A leucine on a loop of the iron-sulfur cluster assembly accessory protein from a Thermoplasmata archaeon marked the spot where this target met both the framework and CDR2 of a designed nanobody. The rest of the site spread across strands, a helical stretch and other loop residues.

Target sequence: MVTIEVTPSAREQVLKIMEKQGKPDSALRLYVQGGGCSGLSYGMSFDKLETGDEVAYREDGLTVVVDHASAPLLEGLKVDFLMGLEESGFKIYNPNAKETCSCGKSFSA

Starting nanobody: QLQLVESGGGLVQAGGSMRLSCAASRNLDEYVVGWHRQAPGKQRELVAKIALDITAYVDSVKGRFTISRDNTKNTVYLQMNSLKVEDTAVYYCAAREFFSSEEYWGQGTQVTVSS

The two are predicted to dock like this:
Amino acid sequence: MVTIEVTPSAREQVLKIMEKQGKPDSALRLYVQGGGCSGLSYGMSFDKLETGDEVAYREDGLTVVVDHASAPLLEGLKVDFLMGLEESGFKIYNPNAKETCSCGKSFSA
Amino acid sequence: QLQLVESGGGLVQAGGSMRLSCAASRNLDEYVVGWHRQAPGKQRELVAKIALDITAYVDSVKGRFTISRDNTKNTVYLQMNSLKVEDTAVYYCAAREFFSSEEYWGQGTQVTVSS
């Protein structure tokens, strides 16, 4: 079972995006795929729960799911939302990453 | 492929106002959108950013510039007030999807502030 942390600021922004996209009852799906400057990359989508999904976070109207294959690489992940001059948008902190690309979107494990 | 087209630039007197527009070819709800500028002989610098309803500004424009968006028109605006000669630059709109490293840029619009 994978567990992630989502900050209140990130949860608020995800819920706003889902409402604006007409998907208020969807889950946020996090996954890992090959590619990117460090060999693995994060992906996110809004869709419904599927067979084989693990619920990694559920709080205050936000459900975050991961597929079984991605779960070991996402254990203990933290998702934050930042709006600053140097960092903007969703920020991912992954304790499983040995290196993170300067873009923050890809990592090596 | 996201396309961005800036408009609204031109000549304005110091102390004046101008509004720039950045029209996008698709919805921007999942993007961080920013205005950048490049003055002659200078490096391109960030001016302001917006994501959903949250904004950030560099210190040199705080209180004078306002970034905003119109979700129904897929457009981001930069309202520039109390313009200074130092604000003279080519202004570029840029966008990056929240979870992507790929940035999309417009062609730029010239803003010239005369004394």
């Amino acid at each position: 079972m994978v567990t992630i942390e989502v900050t209140p600021s990130a949860r608020e922004q995800v819920l706003k995006i889902m409402e604006k996209q007409g998907k208020p009852d969807s889950a946020l799906r996090l996954y890992v795929q090959g590619g990117g400057c460090s060999g693995l990359s994060y992906g996110m989508s809004f869709d419904k729960l599927e067979t084989g999904d693990e619920v990694a976070y559920r709080e205050d109207g936000l459900t975050v799911v991961v597929d079984h294959a991605s779960a070991p690489l996402l254990e203990g992940l933290k998702v934050d939302f930042l709006m600053g001059l140097e960092e903007s948008g969703f920020k991912i902190y992954n304790p499983n990453a040995k290196e993170t690309c300067s873009c923050g979107k890809s990592f090596s494990a | 492929q996201l396309q961005l087209v800036e408009s609204g630039g031109g000549l304005v007197q110091a102390g004046g106002s101008m509004r720039l527009s950045c029209a996008a070819s698709r919805n921007l709800d999942e993007y961080v959108v920013g205005w950048h500028r490049q003055a002659p002989g200078k490096q391109r610098e960030l001016v302001a950013k917006i994501a959903l309803d949250i904004t950030a500004y560099v210190d040199s424009v705080k209180g004078r510039f306002t970034i905003s968006r119109d979700n129904t028109k897929n457009t981001v605006y930069l309202q520039m007030n109390s313009l200074k000669v130092e604000d003279t630059a080519v202004y570029y709109c840029a966008a990056r999807e929240f979870f992507s490293s790929e940035e999309y840029w417009g062609q730029g619009t010239q803003v010239t502030v005369s004394s």

Residues are numbered sequentially along each chain, without an antibody scheme. Every structure and every verdict on binding here came from computation, and none from experiment. Each mutant was compared with the parent sequence, meaning the best design up to that point.

## Mutant 1: S100->Q

The CDR3 edit S100->Q performed on a par with the parent sequence in silico. Serine had only grazed target K105, and glutamine added equally faint contact with target Q33 and Y42. Elsewhere, binder R96 came near the like-charged target K105, and binder I54 lost target Q13. Serine stayed.

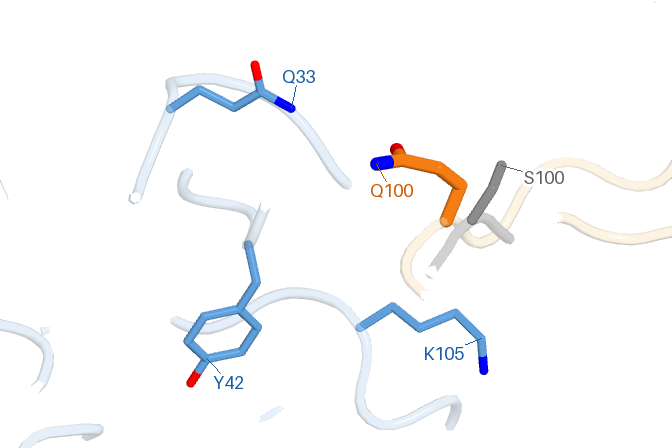
S100->Q is shown with the old side chain in gray, the new one in orange, and target Q33, Y42 and K105 in blue. Throughout, dashed lines are the polar contacts of just the one model drawn; the discussion ignores those that don't recur across predictions.

## Mutant 2: T55->W

With T55->W in CDR2, the nanobody underperformed in silico. Threonine had made no lasting contact with the target, and the mutant could not be placed reliably, so the contacts offered no explanation. The edit was dropped.

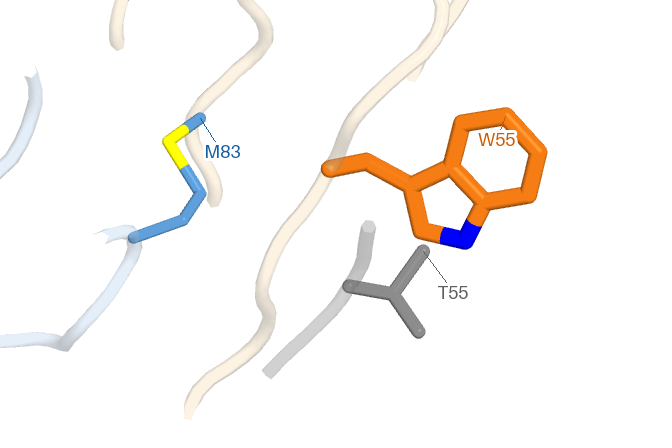
T55->W is shown with target M83.

## Mutant 3: A51->R

A51->R, also in CDR2, underperformed by a wide margin and was discarded. Alanine had rested against target M83, whereas the mutant had no dependable modelled arrangement. A long, charged side chain probably fitted poorly where a methyl group had met a nonpolar surface.

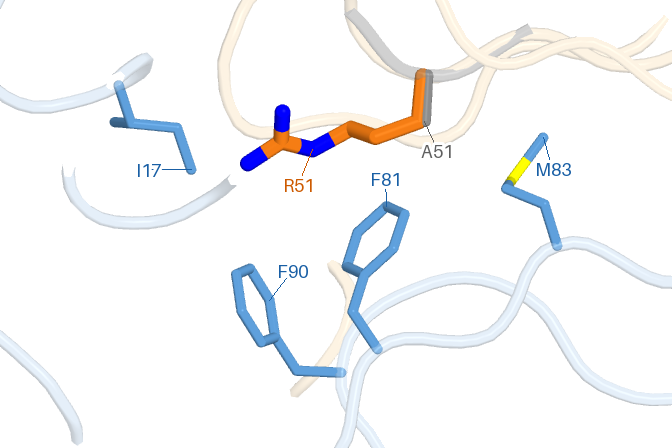
A51->R is laid onto the parent sequence's pose, with target I17, F81, M83 and F90.

## Mutant 4: F99->D

The mutant carrying F99->D in CDR3 underperformed severely in silico. Phenylalanine had lain against target M44 and F90, and with aspartate the binding geometry became uncertain. A short carboxylate would be expected to cover these hydrophobic residues poorly and to resist giving up its water. The edit was not kept.

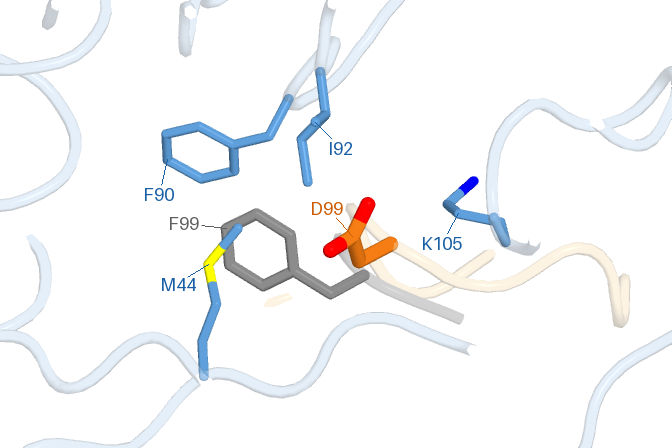
F99->D appears with target M44, F90, I92 and K105.

## Mutant 5: I54->E

In CDR2, I54->E outperformed the parent sequence in silico and was carried forward. Isoleucine had touched target Q13, F81 and M83. Glutamate kept F81 and M83, presumably through its methylene groups, while binder A56 gained contact with target G84. No new salt bridge appeared, so the benefit may have come from a change in shape that let CDR2 settle differently.

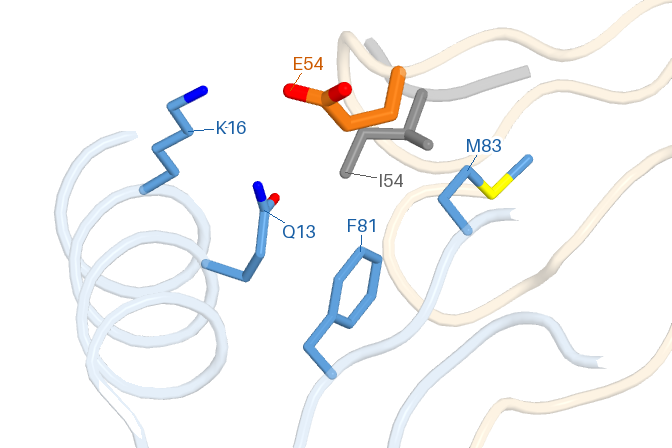
I54->E is drawn with target Q13, K16, F81 and M83.

## Mutant 6: Y57->F

The CDR2 edit Y57->F left computed performance essentially unchanged. Either ring merely brushed target L85, suggesting that the hydroxyl mattered little to the interface. Tyrosine was retained.

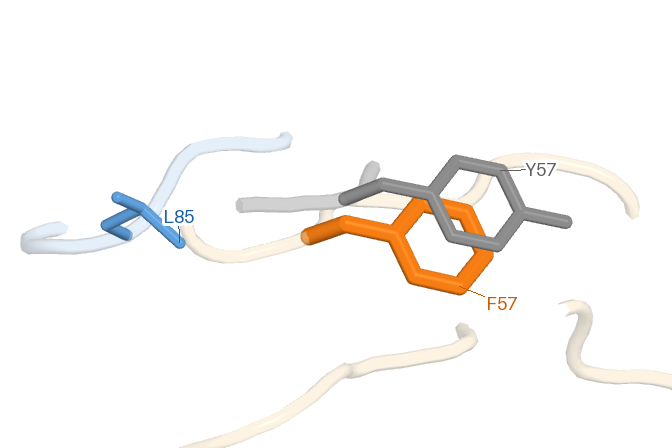
Y57->F is shown beside target L85.

## Mutant 7: K49->N

K49->N in CDR2 roughly matched the parent sequence. Lysine had lain along target M83, L85 and S88, hydrogen bonding to S88 and to the backbone of G84 and L85. The shorter asparagine kept only a hydrogen bond to S88. The contacts did not explain why so much could be lost at no apparent cost, and lysine stayed.

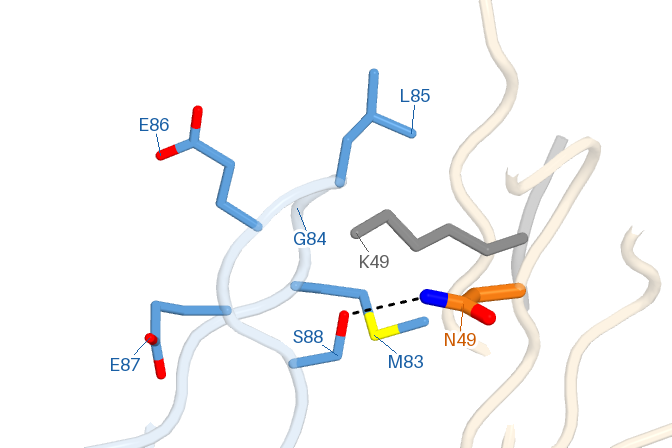
K49->N appears with the target stretch from M83 to S88.

## Mutant 8: D29->E

Lengthening a CDR1 acid with D29->E made no appreciable difference in silico. Both side chains only skimmed target K20, so the extra methylene brought no firm charge pairing. Binder L52 gained contact with target F81, but the edit was not adopted.

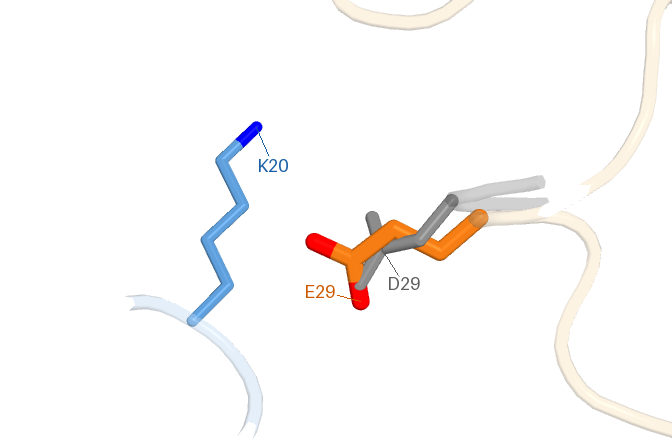
D29->E is drawn with target K20.

## Mutant 9: S101->T

The CDR3 mutant S101->T came out level with the parent sequence. Serine and threonine both sat against target C103, and the added methyl group found no new partner. Serine remained.

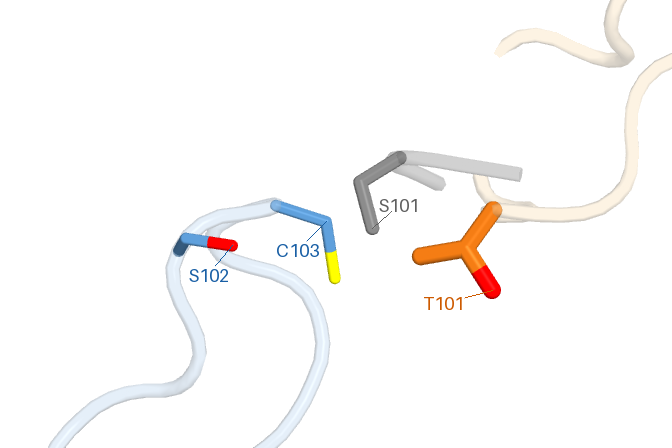
S101->T is shown with target S102 and C103.

## Mutant 10: F99->R

F99->R underperformed in silico and was set aside. In the parent sequence, this CDR3 ring contacted target M44, F90 and I92, while the arginine mutant yielded no trustworthy placement. Together with the aspartate result, this suggested that the hydrophobic patch disfavored charge of either sign.

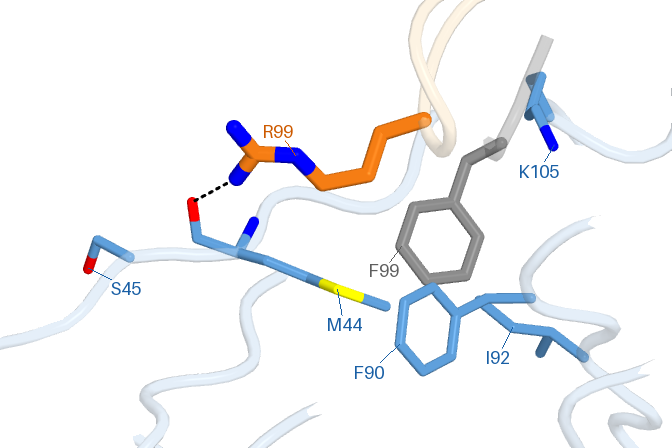
F99->R appears with target M44, S45, F90, I92 and K105.

## Mutant 11: F99->L

With F99->L, the nanobody outperformed the parent sequence in silico. Leucine preserved the ring's contacts with target M44, F90 and I92 and added Y42 and G43. Being nonpolar but smaller and more flexible, it probably nestled more closely against the strands. The edit joined E54 in the parent sequence.

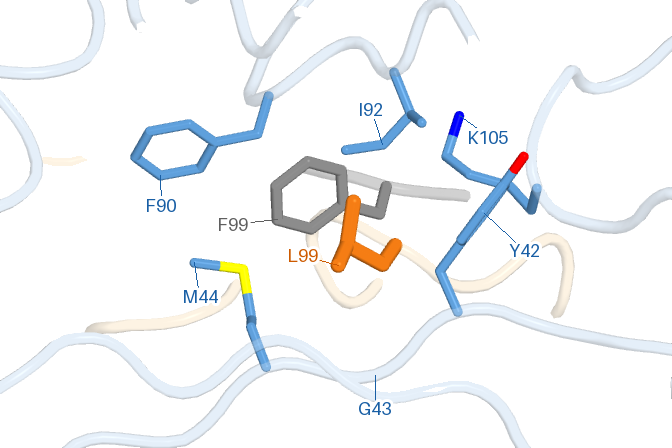
F99->L is drawn with target Y42, G43, M44, F90, I92 and K105.

## Mutant 12: E54->L

The CDR2 edit E54->L performed about as well as the parent sequence, which kept its glutamate. Both residues leaned on target F81 and M83. Binder D53 switched its salt bridge from target K20 to K16, while binder D29 and F98 gained contact with target K20 and F81, respectively.

Negative charge therefore seemed unnecessary at position 54. Unlike isoleucine, neither glutamate nor leucine branches at the beta carbon, which may have made both easier to accommodate.

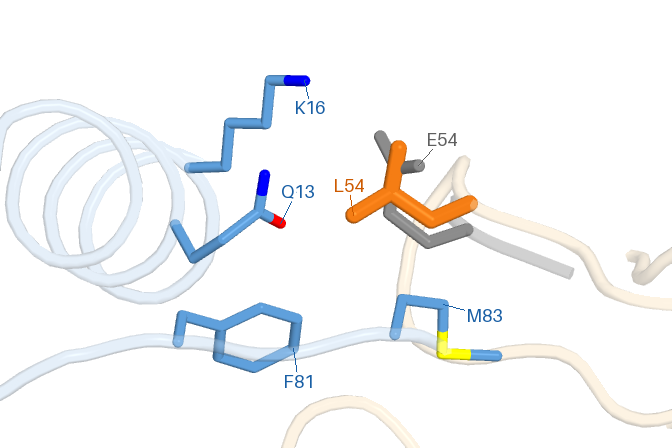
E54->L is shown with target Q13, K16, F81 and M83.

## Mutant 13: L52->V

L52->V in CDR2 outperformed the parent sequence by a large margin in silico and was kept. Leucine had contacted target Q13 and I17, and valine, although shorter, also reached K16 and F81. Binder A51 gained target F81, binder E54 formed a hydrogen bond to target Q13, and binder F98 met target M44, though binder S101 lost target C103. The smaller side chain plausibly let the whole loop sit closer, helping its neighbors too.

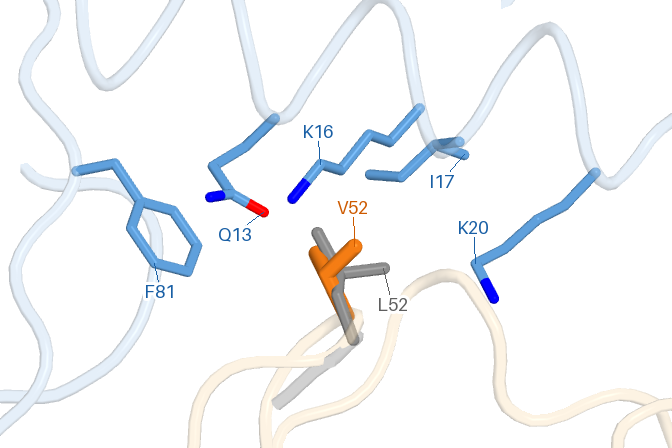
L52->V appears with target Q13, K16, I17, K20 and F81.

## Mutant 14: E30->V

Computed performance held steady with E30->V in CDR1. Glutamate had hydrogen bonded to target Q21 and rested on F46, whereas valine made only glancing contact with those residues and I17. Binder L99 also lost target Y42. These losses left the even outcome unexplained, and glutamate stayed.

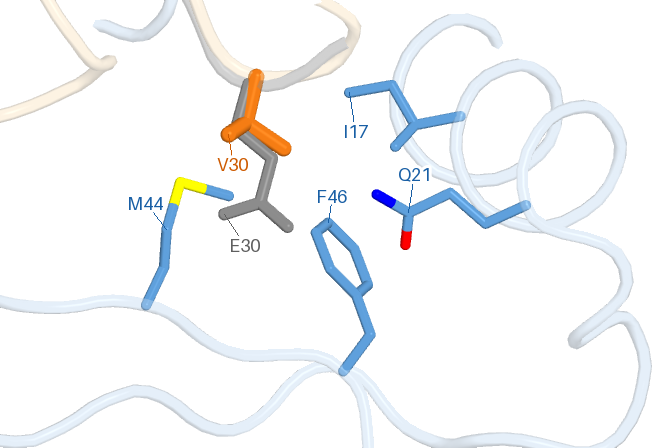
E30->V is drawn with target I17, Q21, M44 and F46.

## Mutant 15: V58->I

V58->I in CDR2 neither outperformed nor underperformed the parent sequence. Both side chains made nonpolar contact with target L85, which valine apparently covered well enough. The edit was not carried forward.

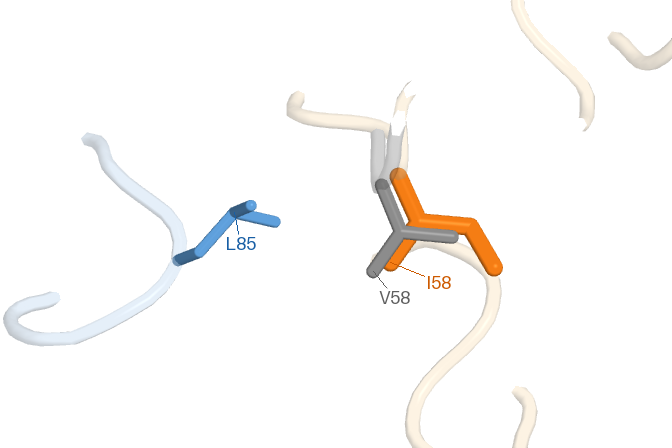
V58->I is shown beside target L85.

## Mutant 16: A51->F

The CDR2 mutant A51->F underperformed heavily in silico, so alanine was retained. Alanine had touched target F81 and M83, and the ring added I17 and F90. However, binder V52 traded target Q13 and F81 for K20, and binder E30 lost target F46. New contacts from binder L99 to target K105 and from binder S101 to target C103 did not compensate. As with arginine, bulk here probably pushed the surrounding interface out of its fit.

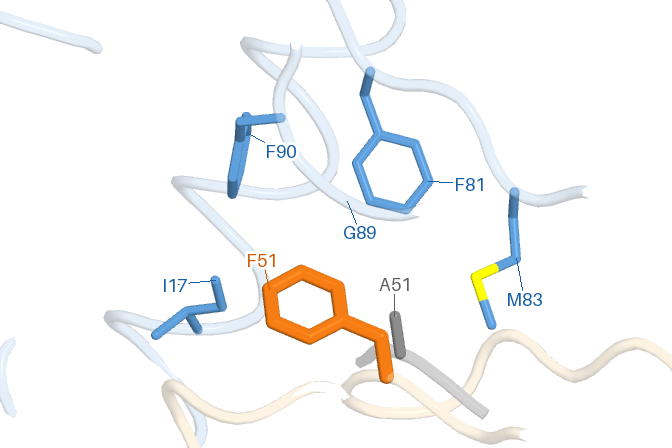
A51->F appears with target I17, F81, M83, G89 and F90.

## What the predictions favored

The best design was mutant 13, which combined L52->V, I54->E and F99->L. It far outperformed the starting nanobody in silico, and its interface was predicted with confidence.

Final nanobody: QLQLVESGGGLVQAGGSMRLSCAASRNLDEYVVGWHRQAPGKQRELVAKIAVDETAYVDSVKGRFTISRDNTKNTVYLQMNSLKVEDTAVYYCAAREFLSSEEYWGQGTQVTVSS

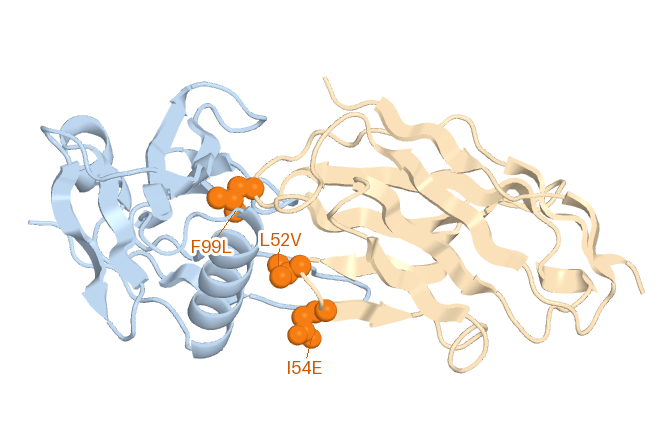
The whole final complex is shown with the target in pale blue, the binder in pale orange, and the edited side chains V52, E54 and L99 as orange spheres.

The predictions favored a compact, largely nonpolar center. In CDR2, that meant a tiny residue at binder position 51 against target F81 and M83, and a short hydrophobic one at 52 between the target helix and F81. Position 54 accepted glutamate or leucine about equally, with glutamate preferred over isoleucine. In CDR3, leucine at 99 best suited the strand surface around target M44, F90 and I92, alongside the unedited binder F98.

Around this center, binder K49 hydrogen bonded to the target loop carrying L85, binder L46 and V58 covered that leucine, binder E30 bonded to target Q21, and binder D53 paired with target K20. Single edits at binder positions 29, 30, 49, 57, 58, 100 and 101 changed little, even when hydrogen bonds were lost. The predictions argued against bulk at 51, either charge at 99 and tryptophan at 55, and they favored a close fit over a larger side chain.